# Tuning a minibinder against a bacterial cytoplasmic protein

The target is a bacterial cytoplasmic protein, or possibly one domain of it: MQSAKLLDNEKPILWMGSSLEDLLEFPDMARREAGYQLSRVQHDLDPERWKDFKTVGAGVREIIISEEGGAFRVMYVAKFEEAVYVLHSFQKKTQQTSKHDKQVATRRYKQVLAEQSKRRKDG

The starting design is a helical minibinder of 67 residues: MEEEMKEVEELFEEYKKEKTKEAEEKFVKGEREFIKKLKKAGKEEQQKIAQRYAKFWAEVYEEFKKR

Co-folded model of the target and the binder:
């Protein structure tokens, strides 16, 4: 019952900024896995490997992908009813996410919040 | 880009039927060429195609993971 309802209520993905273009730079299996993990999120499931990224914003998570000797990340937020928002896609070069990647994701998260505030004011 | 995506989907279906190295190589080449074109497309086209193509990547991942 719940599984059938989740399959019937798939959220679309909205790609913020260059997040899609950056994901397309991933090696084949990393890109394909990103699609798989995002498909899970579209059906209201957790990715298989993820962590919270609250310093970017409330509800922001980071999908963890290890493929072909590289560490890849997809930051997203899915707490909104209308879509899964992909904020930033990148290869992780160090153990910690760089300041640049955090700043990119934060800027795009604020853009998502602005769209949500606009929706509430219309109501 | 709709027709190009349909071509890649057809190559994947042929790979799933044949399961040969040759069909796999055709699919992988087709997928990579499509991605190159998608990178050069405008933002609106990218958004439209990416909705559908992300789901397709999930199917490809599951298929290749089984091997």
């Amino acid at each position: 019952m719940q599984s059938a309802k989740l399959l019937d209520n798939e959220k679309p993905i909205l790609w913020m900024g260059s997040s899609l273009e950056d994901l397309l730079e991933f090696p084949d299996m990393a890109r394909r896995e990103a699609g798989y993990q995002l498909s899970r999120v579209q059906h209201d499931l957790d990715p298989e490997r993820w962590k919270d990224f609250k310093t970017v914003g409330a509800g922001v998570r980071e999908i963890i992908i290890s493929e072909e000797g590289g560490a890849f990340r997809v930051m997203y937020v899915a707490k909104f009813e209308e879509a899964v928002y992909v904020l930033h896609s990148f290869q992780k070069k160090t153990q910690q996410t760089s300041k640049h990647d955090k700043q990119v994701a934060t800027r795009r998260y604020k853009q998502v919040l602005a769209e949500q505030s606009k929706r509430r004011k219309d109501g | 880009m709709e027709e190009e995506m349909k071509e890649v989907e057809e190559l994947f279906e042929e790979y799933k039927k044949e399961k040969t190295k040759e069909a796999e190589e055709k699919f992988v080449k087709g997928e990579r060429e499509f991605i190159k074109k998608l990178k050069k497309a405008g933002k609106e086209e990218q958004q439209k195609i990416a909705q559908r193509y992300a789901k397709f990547w999930a199917e490809v991942y599951e298929e290749f993971k089984k091997r």

The site is mostly helical. It includes a hydrophobic patch formed by target W15, L20 and L24, bordered by acidic E21 and E25. Further along, a target helix presents the neighboring arginines R31 and R32, together with M29, G35 and Y36. The binder meets this surface with its second and third helices.

All structures and binding outcomes here come from computational prediction, and none has been measured. Each mutant is built on the best design so far, called the baseline, and compared with it.

## K65N

Binder K65, near the end of helix 3, only grazes target E48. The predicted affinity of the K65N mutant, set against the baseline, comes out about even.

The asparagine makes a similarly faint contact with target M29. Neither side chain seems engaged enough to matter, and the baseline keeps its lysine.

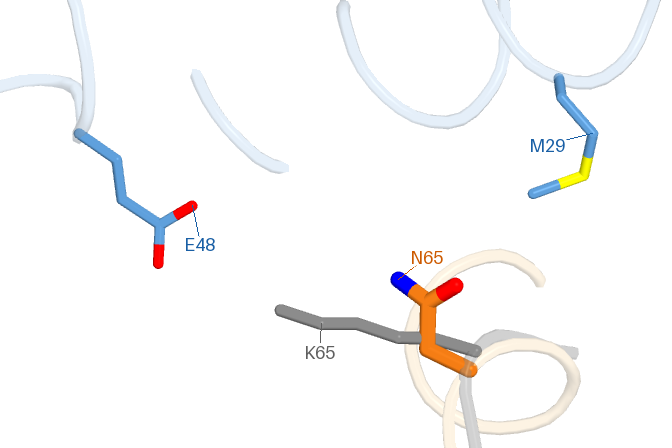
Binder K65N, with the old side chain in gray, the new one in orange, and target M29 and E48 in blue. The close-ups each come from a single predicted structure, whose polar contacts are dashed; the text follows the consensus of the predictions, so the two can differ.

## E31W

Binder E31, on helix 2, forms salt bridges with target R31 and R32 while lying close to the like charge of target D28. If you make E31W, predicted binding goes down sharply.

The mutant cannot be placed reliably on the target, so there are no new contacts to read. Losing the salt bridges probably costs far more than any relief from repulsion, and the large ring may add crowding. E31 stays.

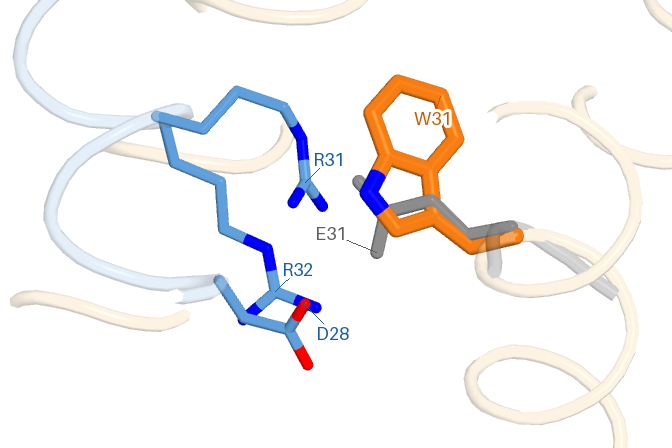
Binder E31W laid onto the baseline's pose, beside target D28, R31 and R32.

## W57L

Binder W57, on helix 3, spreads across target L23, L24, R31, R32 and G35. With W57L included, the binder is expected to outbind the baseline.

Leucine keeps the contacts with target R31, R32 and G35 and gives up the rest. Meanwhile binder Y53, a helical turn away, now rests against target L24 and hydrogen bonds to target R31. The smaller side chain may make room for its neighbor, a reminder that a residue can touch a lot of surface without being the best fit. This mutant becomes the baseline.

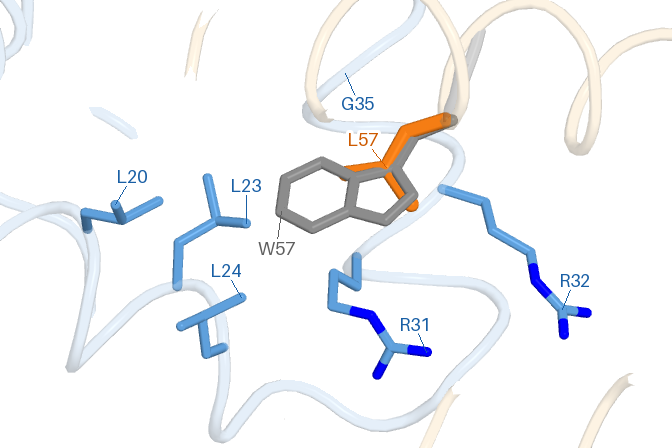
Binder W57L among target L20, L23, L24, R31, R32 and G35.

## E62L

Binder E62, on helix 3, lies against target Y36. Swapped into the baseline, E62L does not appreciably alter modelled binding.

Leucine touches the same tyrosine. A hydrophobic side chain often suits an aromatic partner, but here it apparently offers no more than glutamate does. The mutation is not carried forward.

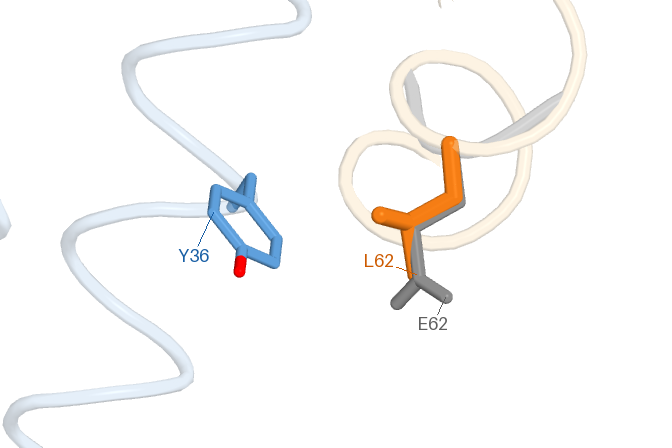
Binder E62L next to target Y36.

## V60A

Binder V60, on helix 3, contacts target R32. The V60A mutant is predicted to bind the target more avidly than the baseline.

Alanine still touches that arginine, so the contacts alone don't explain the gain. Alanine favors helices more than beta-branched valine does, and its small size may also let the arginine settle more comfortably. The baseline now carries both W57L and V60A.

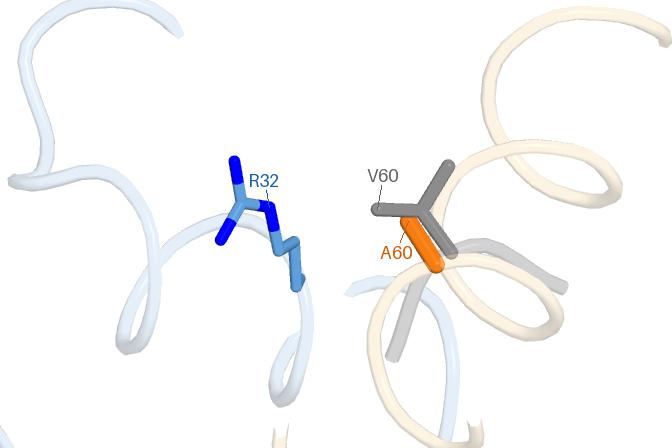
Binder V60A next to target R32.

## K43T

In this baseline, binder K43, early in helix 3, hydrogen bonds to the backbone of target G17 and forms a salt bridge with target E21. Computed binding after K43T is about the same.

Threonine makes no lasting contact with the target. The lysine's interactions may be worth little because they lie at the rim, where water competes for polar groups. The baseline is unchanged.

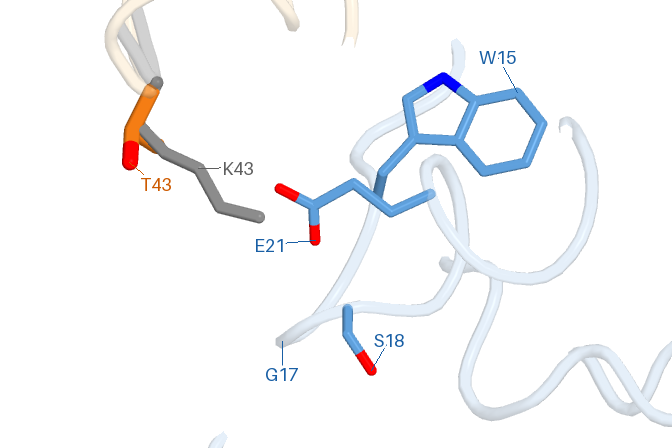
Binder K43T near target W15, G17, S18 and E21.

## E31K

Binder E31 still pairs with target R31 and R32, and E31K reverses its charge. The mutant's predicted affinity comes out far behind the baseline's.

As with tryptophan, no trustworthy bound arrangement emerges. Lysine would face the arginines with a like charge, but neutral tryptophan also fares badly, so the likeliest shared cause is loss of the carboxylate. The glutamate is retained.

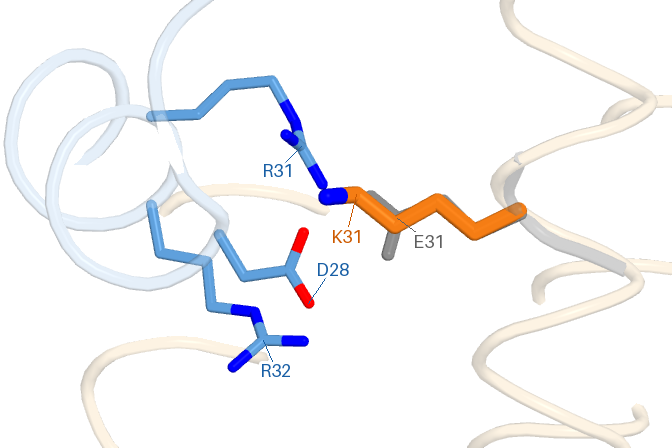
Binder E31K laid onto the baseline's pose, beside target D28, R31 and R32.

## I35W

Binder I35, on helix 2, nestles against target L24 and R31. If you make I35W, modelled binding goes down.

Tryptophan reaches the same partners, but other contacts shift. Binder K39 leaves target L24 and touches target E21, binder Q51 stops packing against target I13, and binder K55 loses its salt bridge to target E10. Such scattered changes suggest that the bulky ring nudges the whole binder out of position. Isoleucine stays.

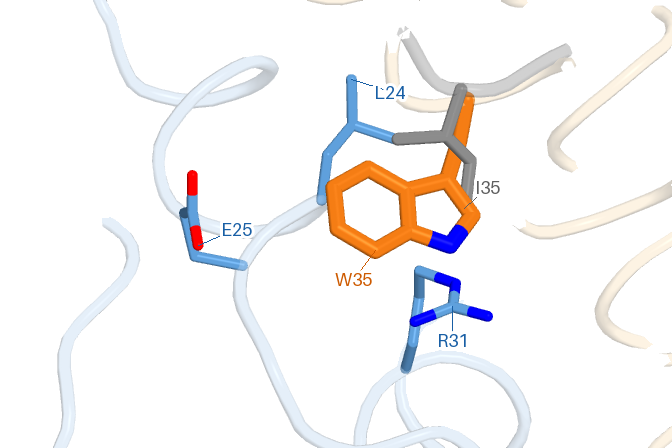
Binder I35W with target L24, E25 and R31.

## E62Q

Binder E62 leans on target Y36, and E62Q removes its charge while roughly preserving its shape. Placed in the baseline, the mutation leaves predicted binding essentially unaltered.

Glutamine keeps the tyrosine contact, which suggests that the negative charge contributes little here. The baseline remains as it is.

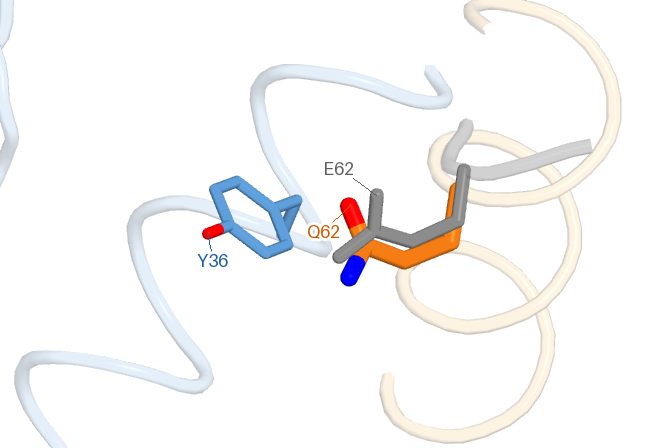
Binder E62Q next to target Y36.

## L57Y

Binder L57 sits against target R31, R32 and G35. With L57Y in place, the binder is expected to underperform the baseline by a wide margin.

Tyrosine still touches both arginines and adds a hydrogen bond to target R31. However, the contact with target G35 disappears, as does the salt bridge from binder K55 to target E10. Leucine outperforms both aromatics tried here, so this spot probably prefers a compact aliphatic shape, and a new hydrogen bond does not make up the difference. L57 is kept.

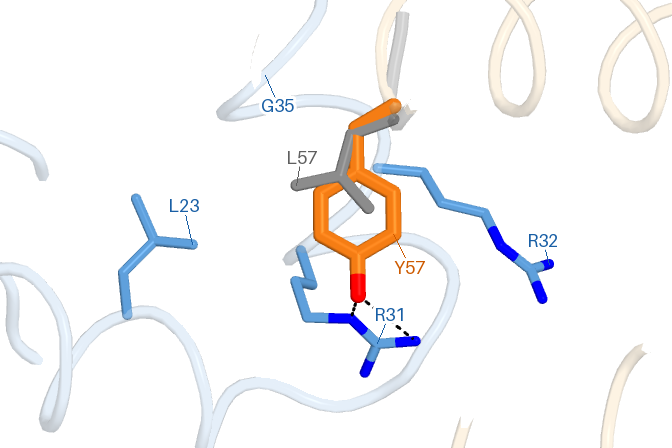
Binder L57Y among target L23, R31, R32 and G35.

## Q46Y

Binder Q46, on helix 3, touches target L20 and hydrogen bonds to target E21. The Q46Y mutant is predicted to bind less avidly than the baseline.

Tyrosine gives up the hydrogen bond and lies against target W15 and L20. Binder Q47 and A50 both lose hold of target W15, including Q47's backbone hydrogen bond. The ring seems to gain its contact by displacing its neighbors, and the mutation is dropped.

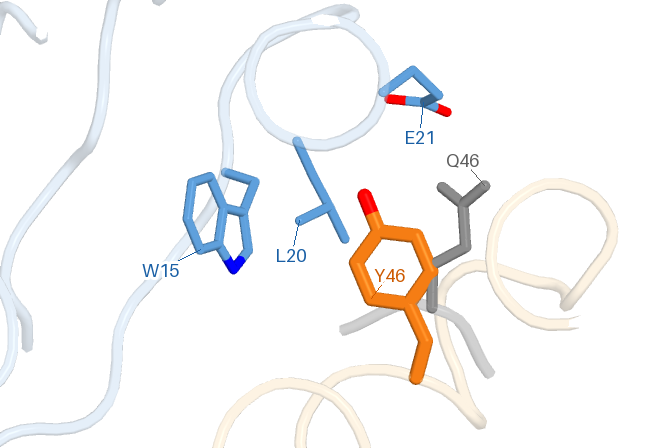
Binder Q46Y with target W15, L20 and E21.

## Y53F

Binder Y53, on helix 3, rests on target L24 and hydrogen bonds to target R31. Y53F removes only its hydroxyl. Computed binding after this mutation is weaker.

Phenylalanine touches target L20 and L24 but cannot make the hydrogen bond. Binder Q51 gains a hydrogen bond to target Q42 while losing its packing against target I13, binder A50 leaves target L20, and binder E31 ends up near the like charge of target D28. The hydroxyl probably helps fix the binder's position through target R31. Tyrosine stays.

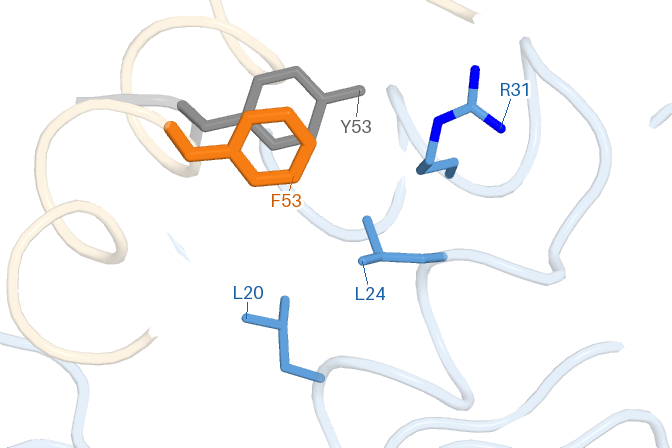
Binder Y53F with target L20, L24 and R31.

## Y61N

Binder Y61, on helix 3, covers target M29, R32, E33 and Y36. Set against the baseline, the predicted affinity of Y61N comes out behind.

Asparagine still touches target R32 and Y36 and hydrogen bonds to the backbone of target E33, but it no longer reaches target M29. Binder K65 gains a salt bridge to target E33, while binder E31 comes close to target D28. The new polar contacts apparently cannot replace the ring's broad packing, so Y61 remains.

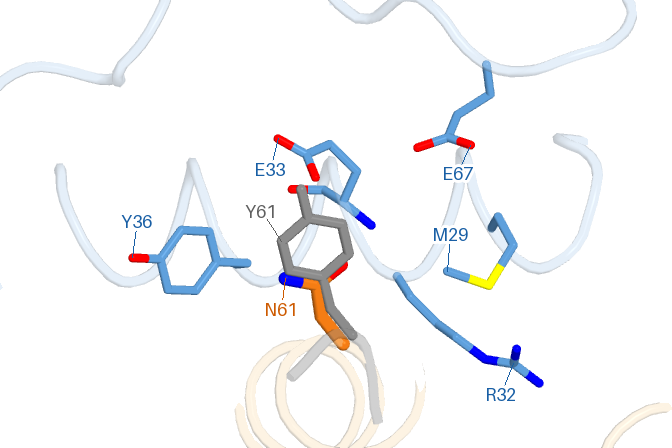
Binder Y61N among target M29, R32, E33, Y36 and E67.

## A50L

Binder A50, on helix 3, tucks against target W15 and L20. If you make A50L, binding is predicted to fall.

Leucine touches the same residues, but binder Q47 loses its packing and backbone hydrogen bond with target W15, and binder Q51 loses its hydrogen bond to the backbone of target I13. The larger side chain probably props the surfaces apart, even though its chemistry suits the patch. The baseline keeps alanine.

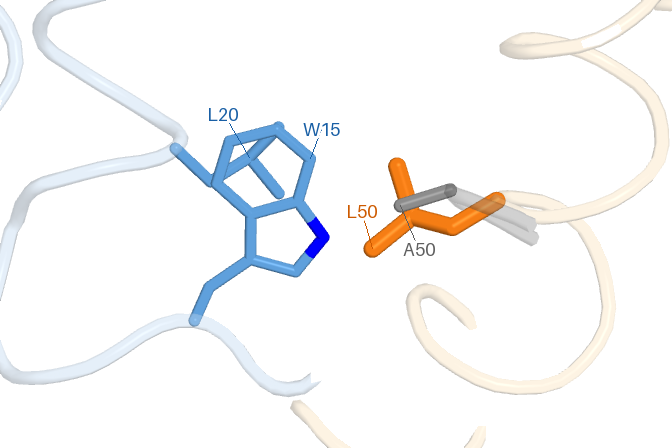
Binder A50L against target W15 and L20.

## L38M

Binder L38, on helix 2, contacts target L24. Swapped into the baseline, L38M makes little difference to modelled binding.

Methionine preserves that contact, although binder Q46 slips off target L20. Hydrophobic side chains of similar size seem able to do the same job here. The mutation is not adopted.

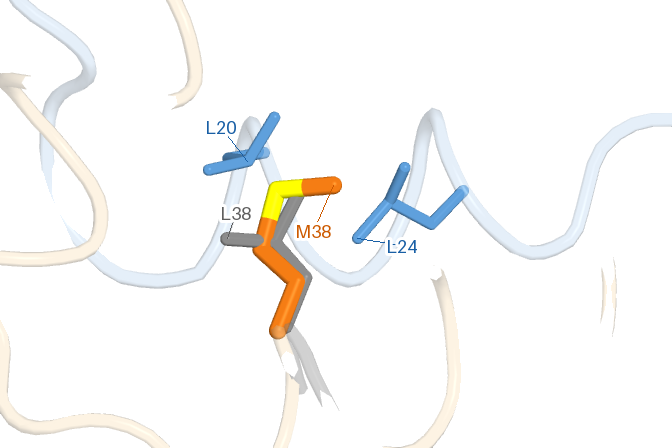
Binder L38M near target L20 and L24.

## E62L with alanine at position 60

Binder E62 still lies against target Y36, and E62L now goes into a baseline that includes V60A. With this mutation, the binder is expected to track the baseline closely.

Leucine again keeps the tyrosine contact. Acidic, neutral polar and hydrophobic side chains all fare alike, suggesting a tolerant position. E62 stays.

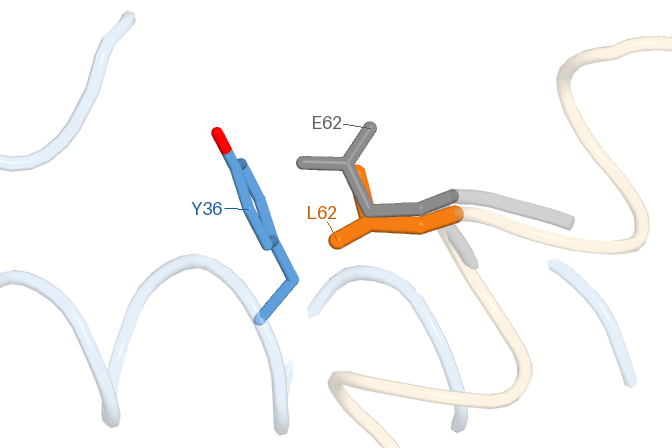
Binder E62L beside target Y36.

## Q46I

Binder Q46 packs against target L20 and offers a hydrogen bond to target E21. The Q46I mutant is predicted to bind about as well as the baseline.

Isoleucine touches both residues without the hydrogen bond. Binder L38 leaves target L24, and binder Q47 loses its contacts with target W15. This refines the reading of Q46Y: both mutants lose the E21 hydrogen bond and Q47's contacts, so tyrosine's penalty more likely reflects its bulk, or its separation of binder A50 from target W15. The baseline keeps glutamine.

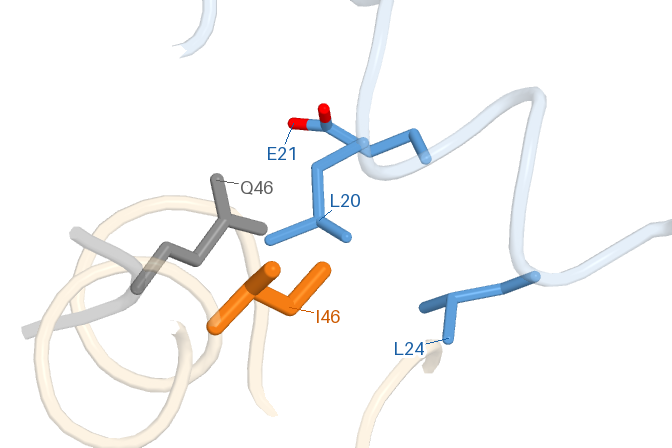
Binder Q46I with target L20, E21 and L24.

## E59D

Binder E59, on helix 3, has no persistent contact with the target. Predicted binding after E59D is essentially the same.

The shorter aspartate does not engage the target either, as one would expect for a position outside the interface. The baseline stands.

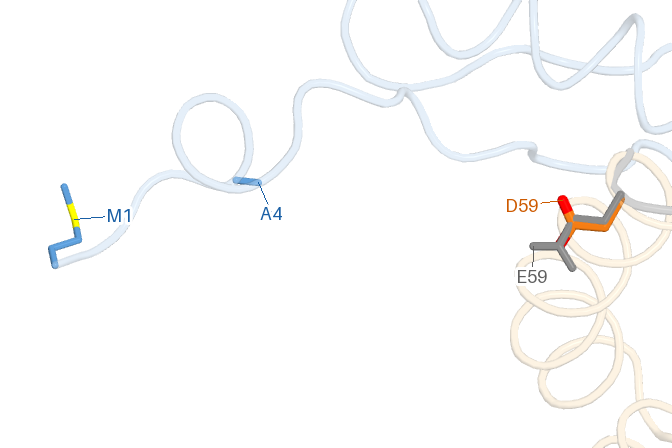
Binder E59D, shown with target M1 and A4.

## The final design: W57L and V60A

The best design carries W57L and V60A, and it is predicted to bind far better than the starting design, with a confidently modelled interface.

Its sequence is: MEEEMKEVEELFEEYKKEKTKEAEEKFVKGEREFIKKLKKAGKEEQQKIAQRYAKFLAEAYEEFKKR

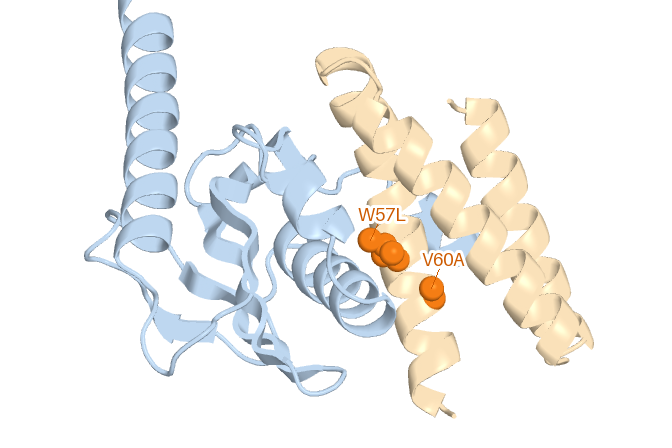
The whole final complex, with the target in pale blue, the binder in pale orange, and the side chains changed by W57L and V60A as orange spheres.

## What this target wants from a binder

The predictions favor a binder built around target R31 and R32. Glutamate at binder position 31 supplies the opposite charge, and tyrosine at 53 links target L24 and R31 through its ring and hydroxyl. Close to the arginines, compact side chains do best, with leucine at binder position 57 and alanine at 60. Binder position 61 favors a broad tyrosine ring spanning target M29 to Y36.

Over the hydrophobic patch of target W15, L20 and L24, the predictions favor modest size: isoleucine at binder position 35, leucine or methionine at 38, glutamine or isoleucine at 46, and alanine at 50. Binder positions 43, 59, 62 and 65 tolerate the mutations tried without any clear gain.

The largest predicted penalties come from replacing binder E31 with tryptophan or lysine, or L57 with tyrosine. The predictions also argue against adding bulk at binder positions 35, 46 and 50, removing the hydroxyl at 53, and trading the ring at 61 for a small polar group. On this surface, they favor side chains that fit the available space and leave their neighbors room to reach the target.